A surface made of exposed strands and a proline-rich tail poses a chemical problem: a binder must cover its nonpolar side chains while satisfying the backbone groups and charges among them. The target here was a bacterial molybdopterin synthase sulfur carrier subunit, and the binder was a nanobody.

Target sequence: MDKTVHLQYFAILREQRGADRETLTTQAATLRDLYDALAREHGFTLTAAQVRPAVNEAVADWDRAIEDGDRIVFLPPVAGG

Starting nanobody: QVQLQESGGGLVQAGGSLRLSCAASGRTLSTFNVGWFRQAPGKEREFVATIRAEEGSKYYTDSVKGRFTISRDNAKNTVYLQMNSLKPDDTAVYYCAAVEPEGGYGVGPEDFDYWGQGTQVTVSS

Modelled complex:
């Protein structure tokens, strides 16, 4: 089922996406599926293993199901240099 | 360098509230990402909450969302953790941690450079 989600991007993810926020419709089942699709589409260089997802201000597991209206962020690590 | 000192721990009944303080010396905390971690006996140190320096964004572990609130008082160079509706499972040593915000949003212990010595919180039933 299509779900509308609200994304915010930080740091290198914001740069690679070319926007700091977006609302999109997705059929992705989990946070991991959504991240992988976005990474493929926008060329994100950080893997899911390097990033911590959060939904509605709570840190979440990558296997969390996406729900309509979710506010999703992907928290990149501290930059190495 | 920055030195961190936690305070405000203690014994409290389930359902009660405590406010932890993390006071900094040496440098201003307003330019750091600050987090709270906790460690129960026999468990690894786990993330509780963080507040970012720049935009003030806050993130919580799921089990405390809605019960705990992190906040910052720049005039006192102090970060707080307000803990409401406490449960016995919240019993732990609570640690304050800080890191300079060089583009990172990490919430693991490995993402923070400076640590306090901890304050004990014990929640009795």
């Amino acid at each position: 089922m299509d779900k509308t989600v609200h994304l915010q991007y930080f740091a290198i993810l914001r740069e690679q996406r070319g926007a700091d926020r977006e609302t999109l419709t997705t059929q992705a089942a989990t946070l991991r599926d959504l991240y992988d699709a976005l990474a493929r589409e926008h060329g994100f260089t950080l893997t899911a293993a390097q990033v911590r997802p959060a939904v509605n201000e709570a840190v979440a597991d990558w296997d969390r199901a996406i729900e309509d209206g979710d506010r999703i962020v992907f928290l990149p690590p501290v930059a190495g240099g | 360098q920055v030195q961190l000192q936690e305070s405000g721990g203690g014994l409290v009944q389930a359902g009660g509230s405590l406010r932890l303080s993390c006071a900094a010396s040496g440098r201003t905390l307003s330019t750091f990402n600050v987090g709270w971690f906790r460690q129960a006996p026999g468990k690894e140190r786990e993330f509780v909450a963080t507040i970012r320096a720049e935009e003030g964004s806050k993130y919580y572990t799921d089990s405390v969302k809605g019960r705990f609130t992190i906040s910052r008082d720049n005039a006192k160079n102090t970060v707080y953790l307000q803990m409401n509706s406490l449960k016995p499972d919240d019993t732990a040593v609570y640690y304050c941690a800080a890191v300079e915000p060089e583009g990172g949003y990490g919430v693991g212990p490995e993402d923070f450079d400076y640590w306090g010595q901890g304050t004990q919180v014990t929640v009795s039933s």

All structures described here, and all gains, losses and neutral effects, were computational estimates rather than measurements. Residues are numbered sequentially along each chain, without an antibody numbering scheme.

At the start, binder Y59 in CDR2 lay against target A54, E57, V73 and L75, and framework Y60 formed backbone hydrogen bonds with target E57 and V59. In CDR3, Y105 and G106 bonded through their backbones to target P76. Each step was compared with the working design, the best found up to that point.

## Step 1: R52->F/A53->W

The R52->F/A53->W form of the binder was predicted to grip the target far more tightly. Neither CDR2 position had made a steady contact before. F52 now packed against target F10 and L75, a nonpolar patch suited to an aromatic ring, while W53 found no lasting partner. Binder E55 also gained a salt bridge to target R21, and binder Y105 left target L75. Both substitutions entered the working design.

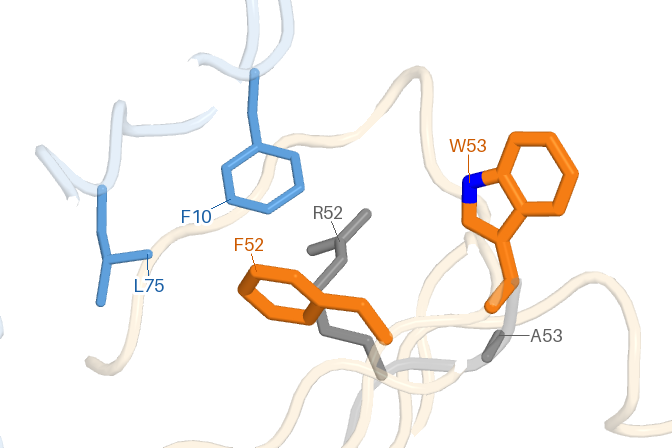
R52->F/A53->W near target F10 and L75, with old side chains in gray, new ones in orange and target residues in blue. Throughout, dashed lines are the polar contacts of just the one model drawn; the text goes by what most predictions agree on, which may be fewer bonds.

## Step 2: S57->T/G104->A

S57->T/G104->A was a strongly affinity-reducing change in the model. In CDR2, T57 lost serine's faint contact with target Q8 and F10. In CDR3, G104 had grazed target P76, P77 and V78, whereas A104 packed on V78. The methyl group may have restricted the loop, but the two effects could not be separated.

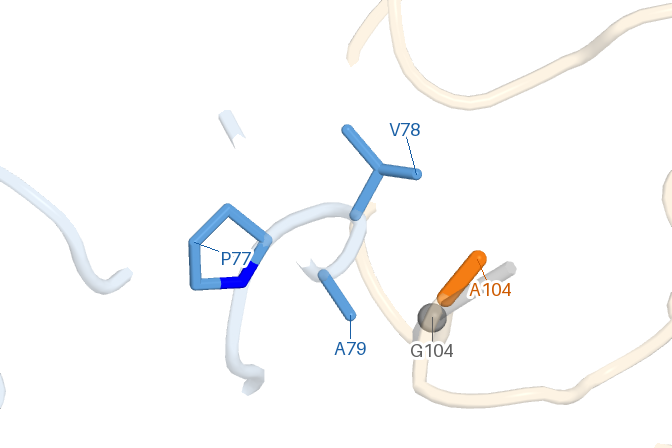
G104->A beside target P77, V78 and A79.

## Step 3: Y59->F/G106->V

With Y59->F/G106->V, the modelled binder appeared to bind much less tightly. F59 kept the tyrosine's partners, but V106 traded glycine's backbone hydrogen bond with target P76 for packing on V78. Binder F52 also lost target F10, and binder D111 lost V78. The branched valine was the likelier cause, although neither substitution was tested alone.

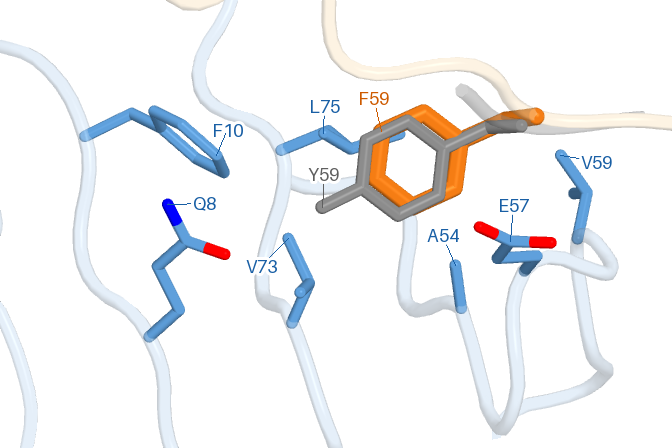
Y59->F among target residues including A54, E57, V73 and L75.

## Step 4: S57->K

The prediction for S57->K suggested essentially unchanged binding. The lysine replaced a glancing contact with a hydrogen bond to target Q8, but brought its positive charge near target R21. Attraction and repulsion may have cancelled, and the working design kept serine.

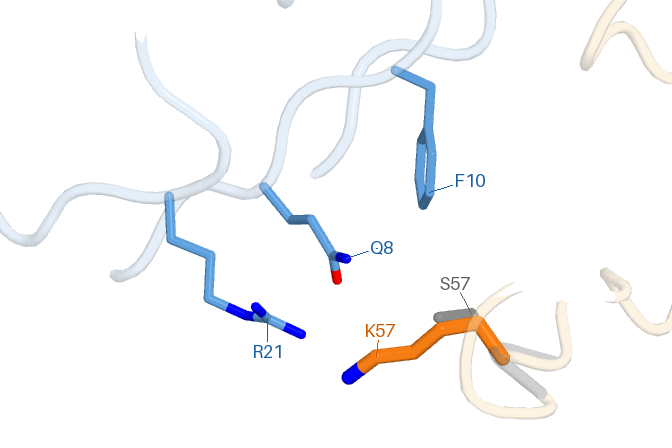
S57->K near target Q8, F10 and R21.

## Step 5: G104->P/G106->D

After G104->P/G106->D, the binder was expected to bind far more loosely. The glycines had lain along the target's tail, with G106 bonded to P76, but the variant could not be placed reliably. Proline restricts the backbone and aspartate is costly to bury, so either might have disturbed the fit.

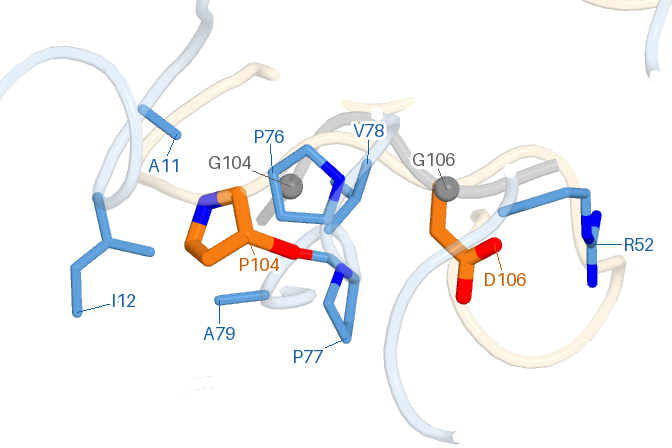
G104->P/G106->D near target P76, P77 and V78.

## Step 6: Y59->L

The Y59->L form was predicted to hold the target less tightly. Leucine kept target A54, E57 and L75, but exchanged V73 for A58. Binder F47 lost its packing on target V59, and binder Y60 lost its backbone bond to that residue. Although other CDR2 residues gained contacts, the broad ring seemed to seat this edge of the interface better.

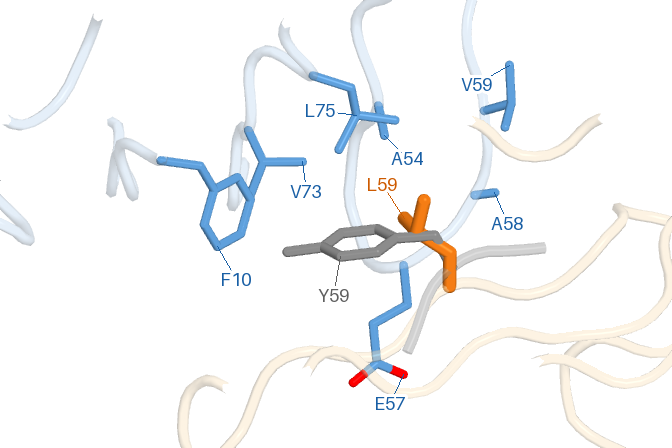
Y59->L among target A54, E57, A58, V73 and L75.

## Step 7: S57->T/Y105->R

For the modelled complex, S57->T/Y105->R reduced affinity sharply. T57 again made no steady contact. R105 preserved tyrosine's backbone bond to target P76 and its packing on F10 and P76, exchanging A11 for L75. However, binder F52 lost target F10, and the salt bridges from binder E54 and E55 to target R14 and R21 disappeared. A positive charge may have fitted poorly near these arginines, though T57 could have contributed.

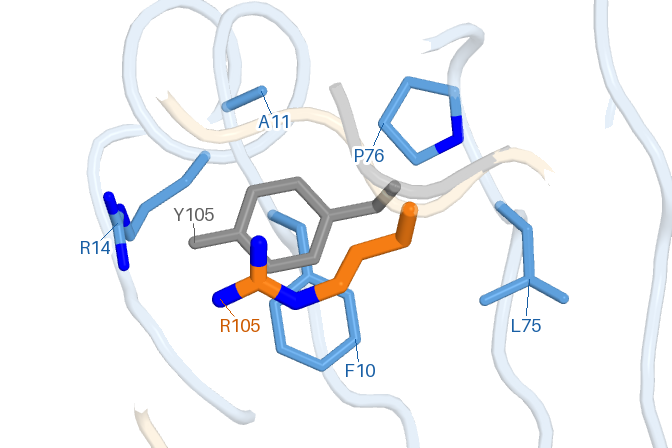
Y105->R near target F10, A11, R14, L75 and P76.

## Step 8: E54->D/Y105->N

With E54->D/Y105->N, predicted binding was much weaker, and no dependable pose emerged. In CDR2, E54 had reached target R14, while Y105 had covered target F10, A11 and P76. Both replacements were shorter, so lost reach and lost nonpolar surface were each plausible causes.

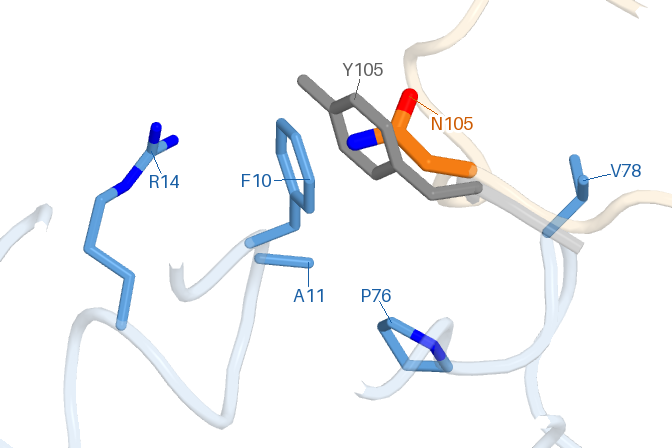
Y105->N near target F10, A11, R14 and P76.

## Step 9: G106->L

The calculation for G106->L suggested far poorer binding, with no reliable placement on the target. This single substitution showed that changing G106 was enough to upset the model. Its backbone bond to target P76 probably required a close approach or a conformation that larger residues could not manage.

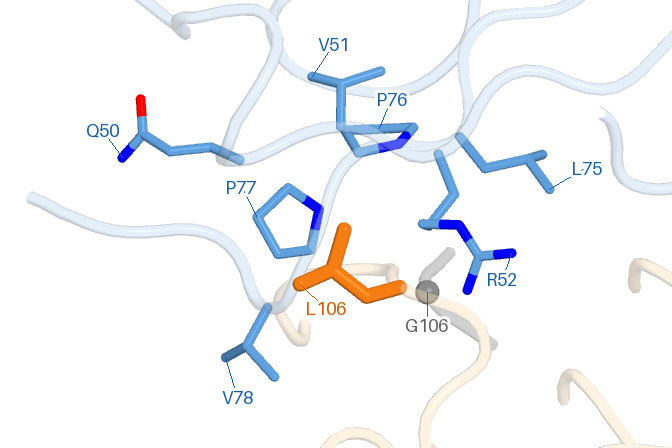
G106->L, laid onto the earlier design's pose, near target R52, L75, P76 and P77.

## Step 10: E54->F

After E54->F, the binder likely bound much more loosely, according to the model. Glutamate had formed a salt bridge with target R14, whereas phenylalanine made no steady contact. The substitution thus removed a complementary charge and gained no packing, although that need not have been the whole explanation.

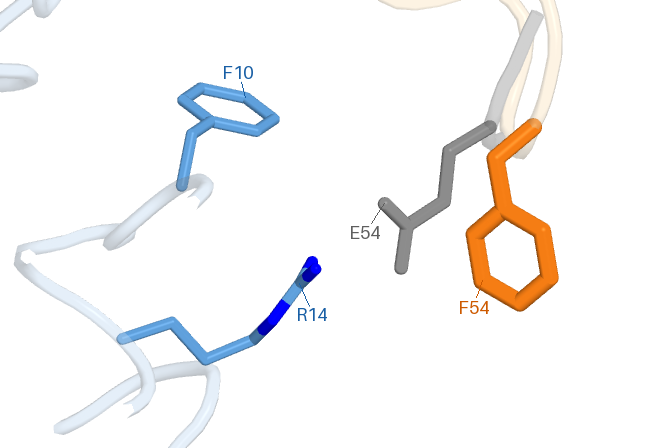
E54->F near target F10 and R14.

## Step 11: E110->F/D111->E

The E110->F/D111->E form had a weaker predicted grip. In CDR3, E110 had only brushed target V78, and F110 found no steady partner. E111 kept aspartate's packing on V78, added target P77 and hydrogen-bonded to the V78 backbone. These added contacts did not explain the decline.

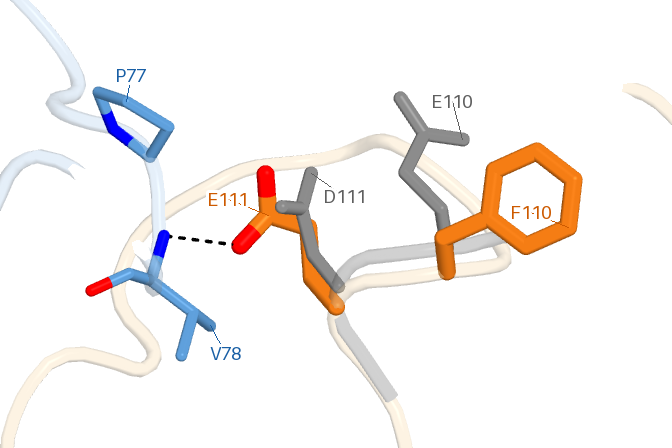
E110->F/D111->E beside target P77 and V78.

## Step 12: Y105->F

Y105->F lowered the computed affinity. Phenylalanine retained the packing on target F10, A11 and P76, along with the backbone bond to P76. The comparison favored keeping the hydroxyl group, for reasons the contacts did not reveal.

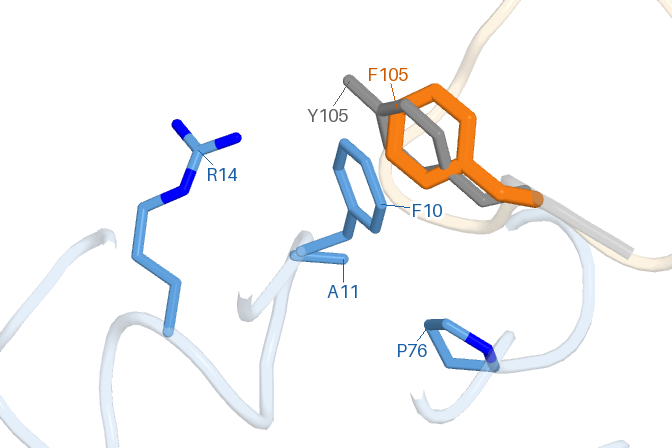
Y105->F near target F10, A11, R14 and P76.

## Step 13: K58->Q/G106->L

With K58->Q/G106->L, the binder appeared to bind far less tightly in the prediction, and its position was uncertain. K58 in CDR2 had made only marginal contact with target E57. Since leucine at 106 had produced a similar result alone, little could be learned about the glutamine.

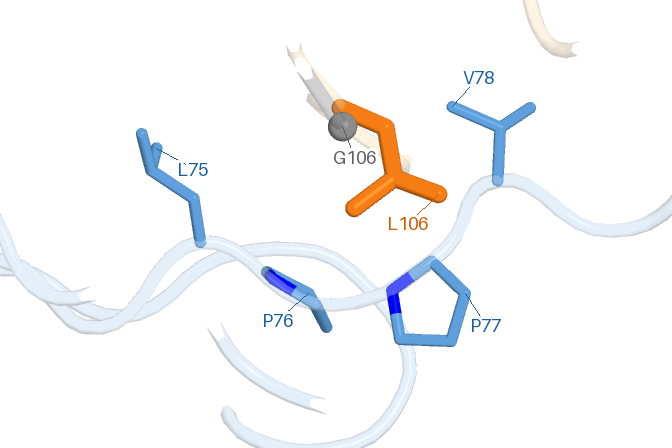
G106->L beside target L75, P76, P77 and V78.

## Step 14: F52->N/G104->Y

Modelling F52->N/G104->Y suggested much poorer binding. N52 gave up the packing on target F10 and L75. Y104 gained packing on target A11, P77 and V78, but binder G106 lost its bond to P76, and the salt bridges to target R14 and R21 vanished. The bulky ring may have displaced the loop, compounding the loss at position 52.

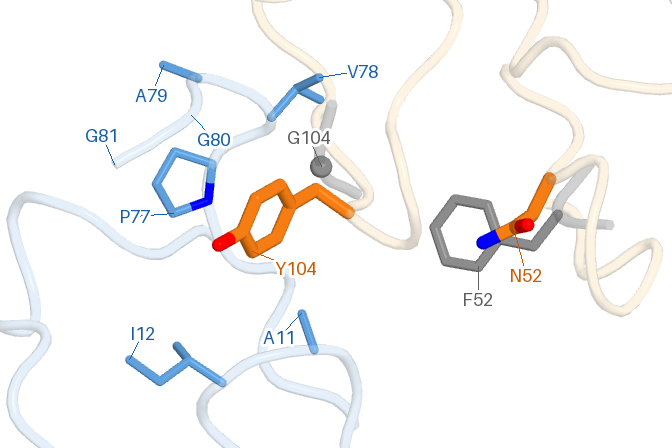
F52->N/G104->Y, with target A11, P77, V78 and neighboring residues.

## Step 15: F52->R

After F52->R, the binder was expected to bind more loosely. The restored arginine made no steady contact with target F10 or L75, and binder E55 lost its bridge to target R21. Because W53 remained, this reversion isolated a benefit from F52, while leaving the tryptophan's contribution unsettled.

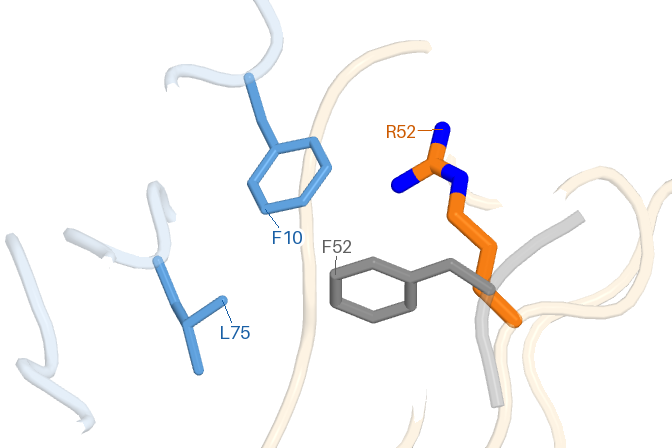
F52->R beside target F10 and L75.

## Step 16: G104->L/Y105->K

The G104->L/Y105->K form was predicted to grip far less tightly and had no trustworthy pose. It put bulk beside the target's tail and replaced the ring covering target F10, A11 and P76 with a flexible, charged chain. Either change could have been responsible.

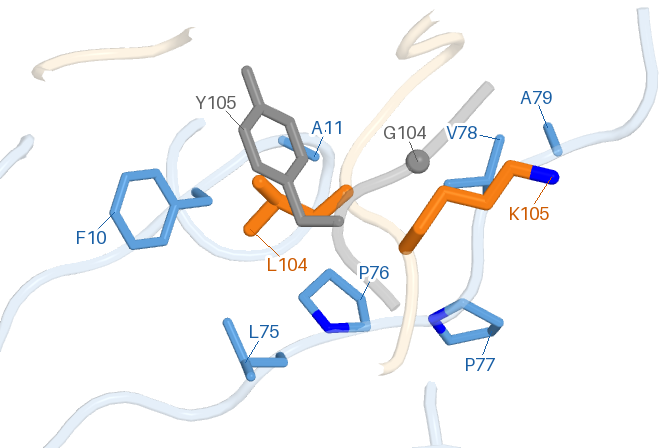
G104->L/Y105->K near target F10, A11, P76, P77 and V78.

## Step 17: G103->R

G103->R was an affinity-enhancing change in the model. This CDR3 glycine had only skimmed target V78 and A79. Arginine packed on V78 and formed a backbone-to-backbone hydrogen bond with A79, suggesting a role for its aliphatic stem and main chain. Binder E54 lost its salt bridge to target R14, so that bridge was apparently dispensable here. R103 joined the working design.

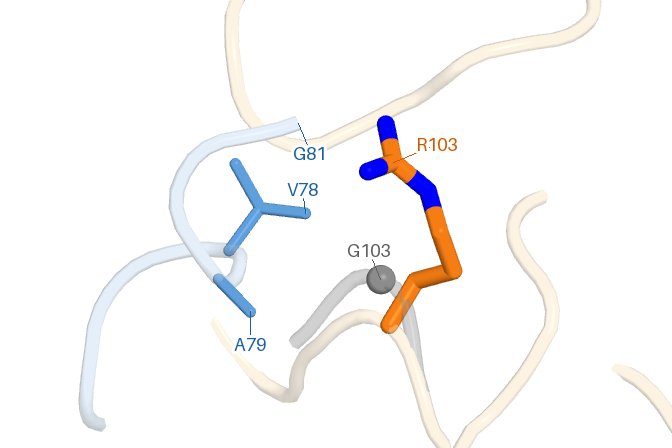
G103->R near target V78, A79 and G81.

## Step 18: S57->K/E110->F

With S57->K/E110->F, the modelled binder appeared to bind less tightly. Where serine had grazed target Q8, lysine packed against it and formed a hydrogen bond, again close to the like-charged target R21. F110, like glutamate, scarcely reached target V78. The earlier neutral result for K57 cast suspicion on F110, although the working design had since changed.

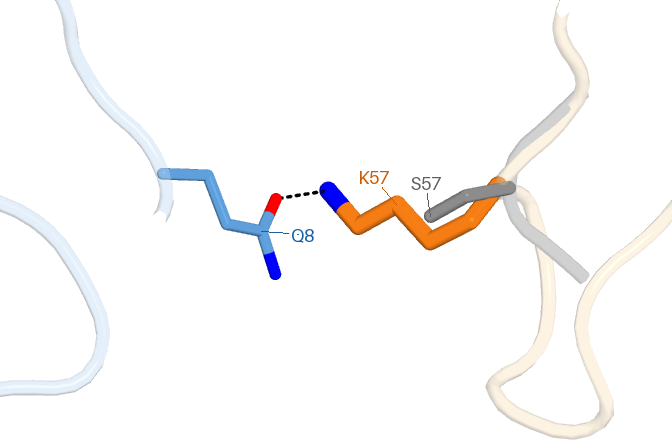
S57->K beside target Q8.

## Step 19: D111->M

The prediction for D111->M suggested far poorer binding. Methionine packed on target P77 and V78 but lacked aspartate's hydrogen bond to the V78 backbone, and binder R103 lost its packing on V78. The bridge from binder E54 to target R14 returned without rescuing the design. Nonpolar contact seemed a poor replacement for the polar interaction.

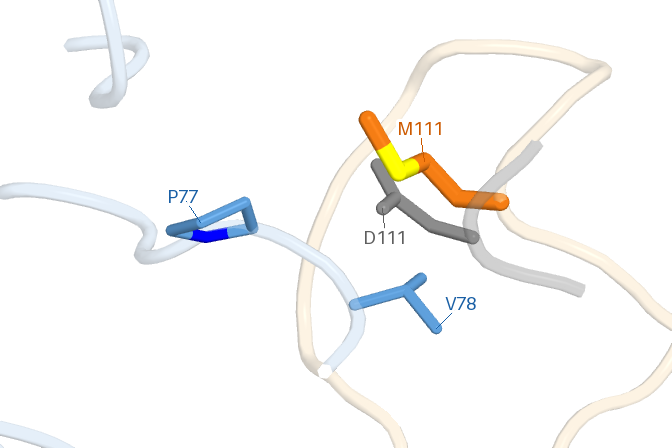
D111->M beside target P77 and V78.

## The resulting design

The best design came from step 17 and carried R52->F/A53->W/G103->R. It was predicted to bind far better than the starting nanobody, with moderate confidence in its interface.

Final nanobody: QVQLQESGGGLVQAGGSLRLSCAASGRTLSTFNVGWFRQAPGKEREFVATIFWEEGSKYYTDSVKGRFTISRDNAKNTVYLQMNSLKPDDTAVYYCAAVEPERGYGVGPEDFDYWGQGTQVTVSS

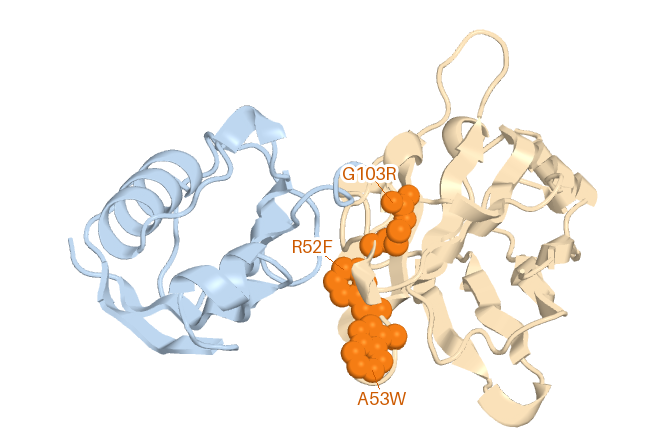
The final complex, with the target in pale blue, the binder in pale orange and the side chains that differ from the start as orange spheres.

On the target's strands, the predictions favored aromatic cover: binder F52 over target F10 and L75, Y105 against F10, and Y59 across A54, E57 and V73. Tyrosine did better than phenylalanine at 105 and better than leucine at 59. Binder F47, Y60 and K65 supported this face along target residues 57 to 59, and binder V107 rested on target R52.

Along the target's tail, the predictions favored backbone recognition with close packing: binder G106 bonded to P76, R103 to A79, and D111 to V78, with the last two also packing on V78. They supported keeping glycine at binder position 106 and, less conclusively, at 104, which was never changed alone. They disfavored methionine in place of binder D111, and aromatic substitutions that found no real partner, as at binder position 54 and possibly 110.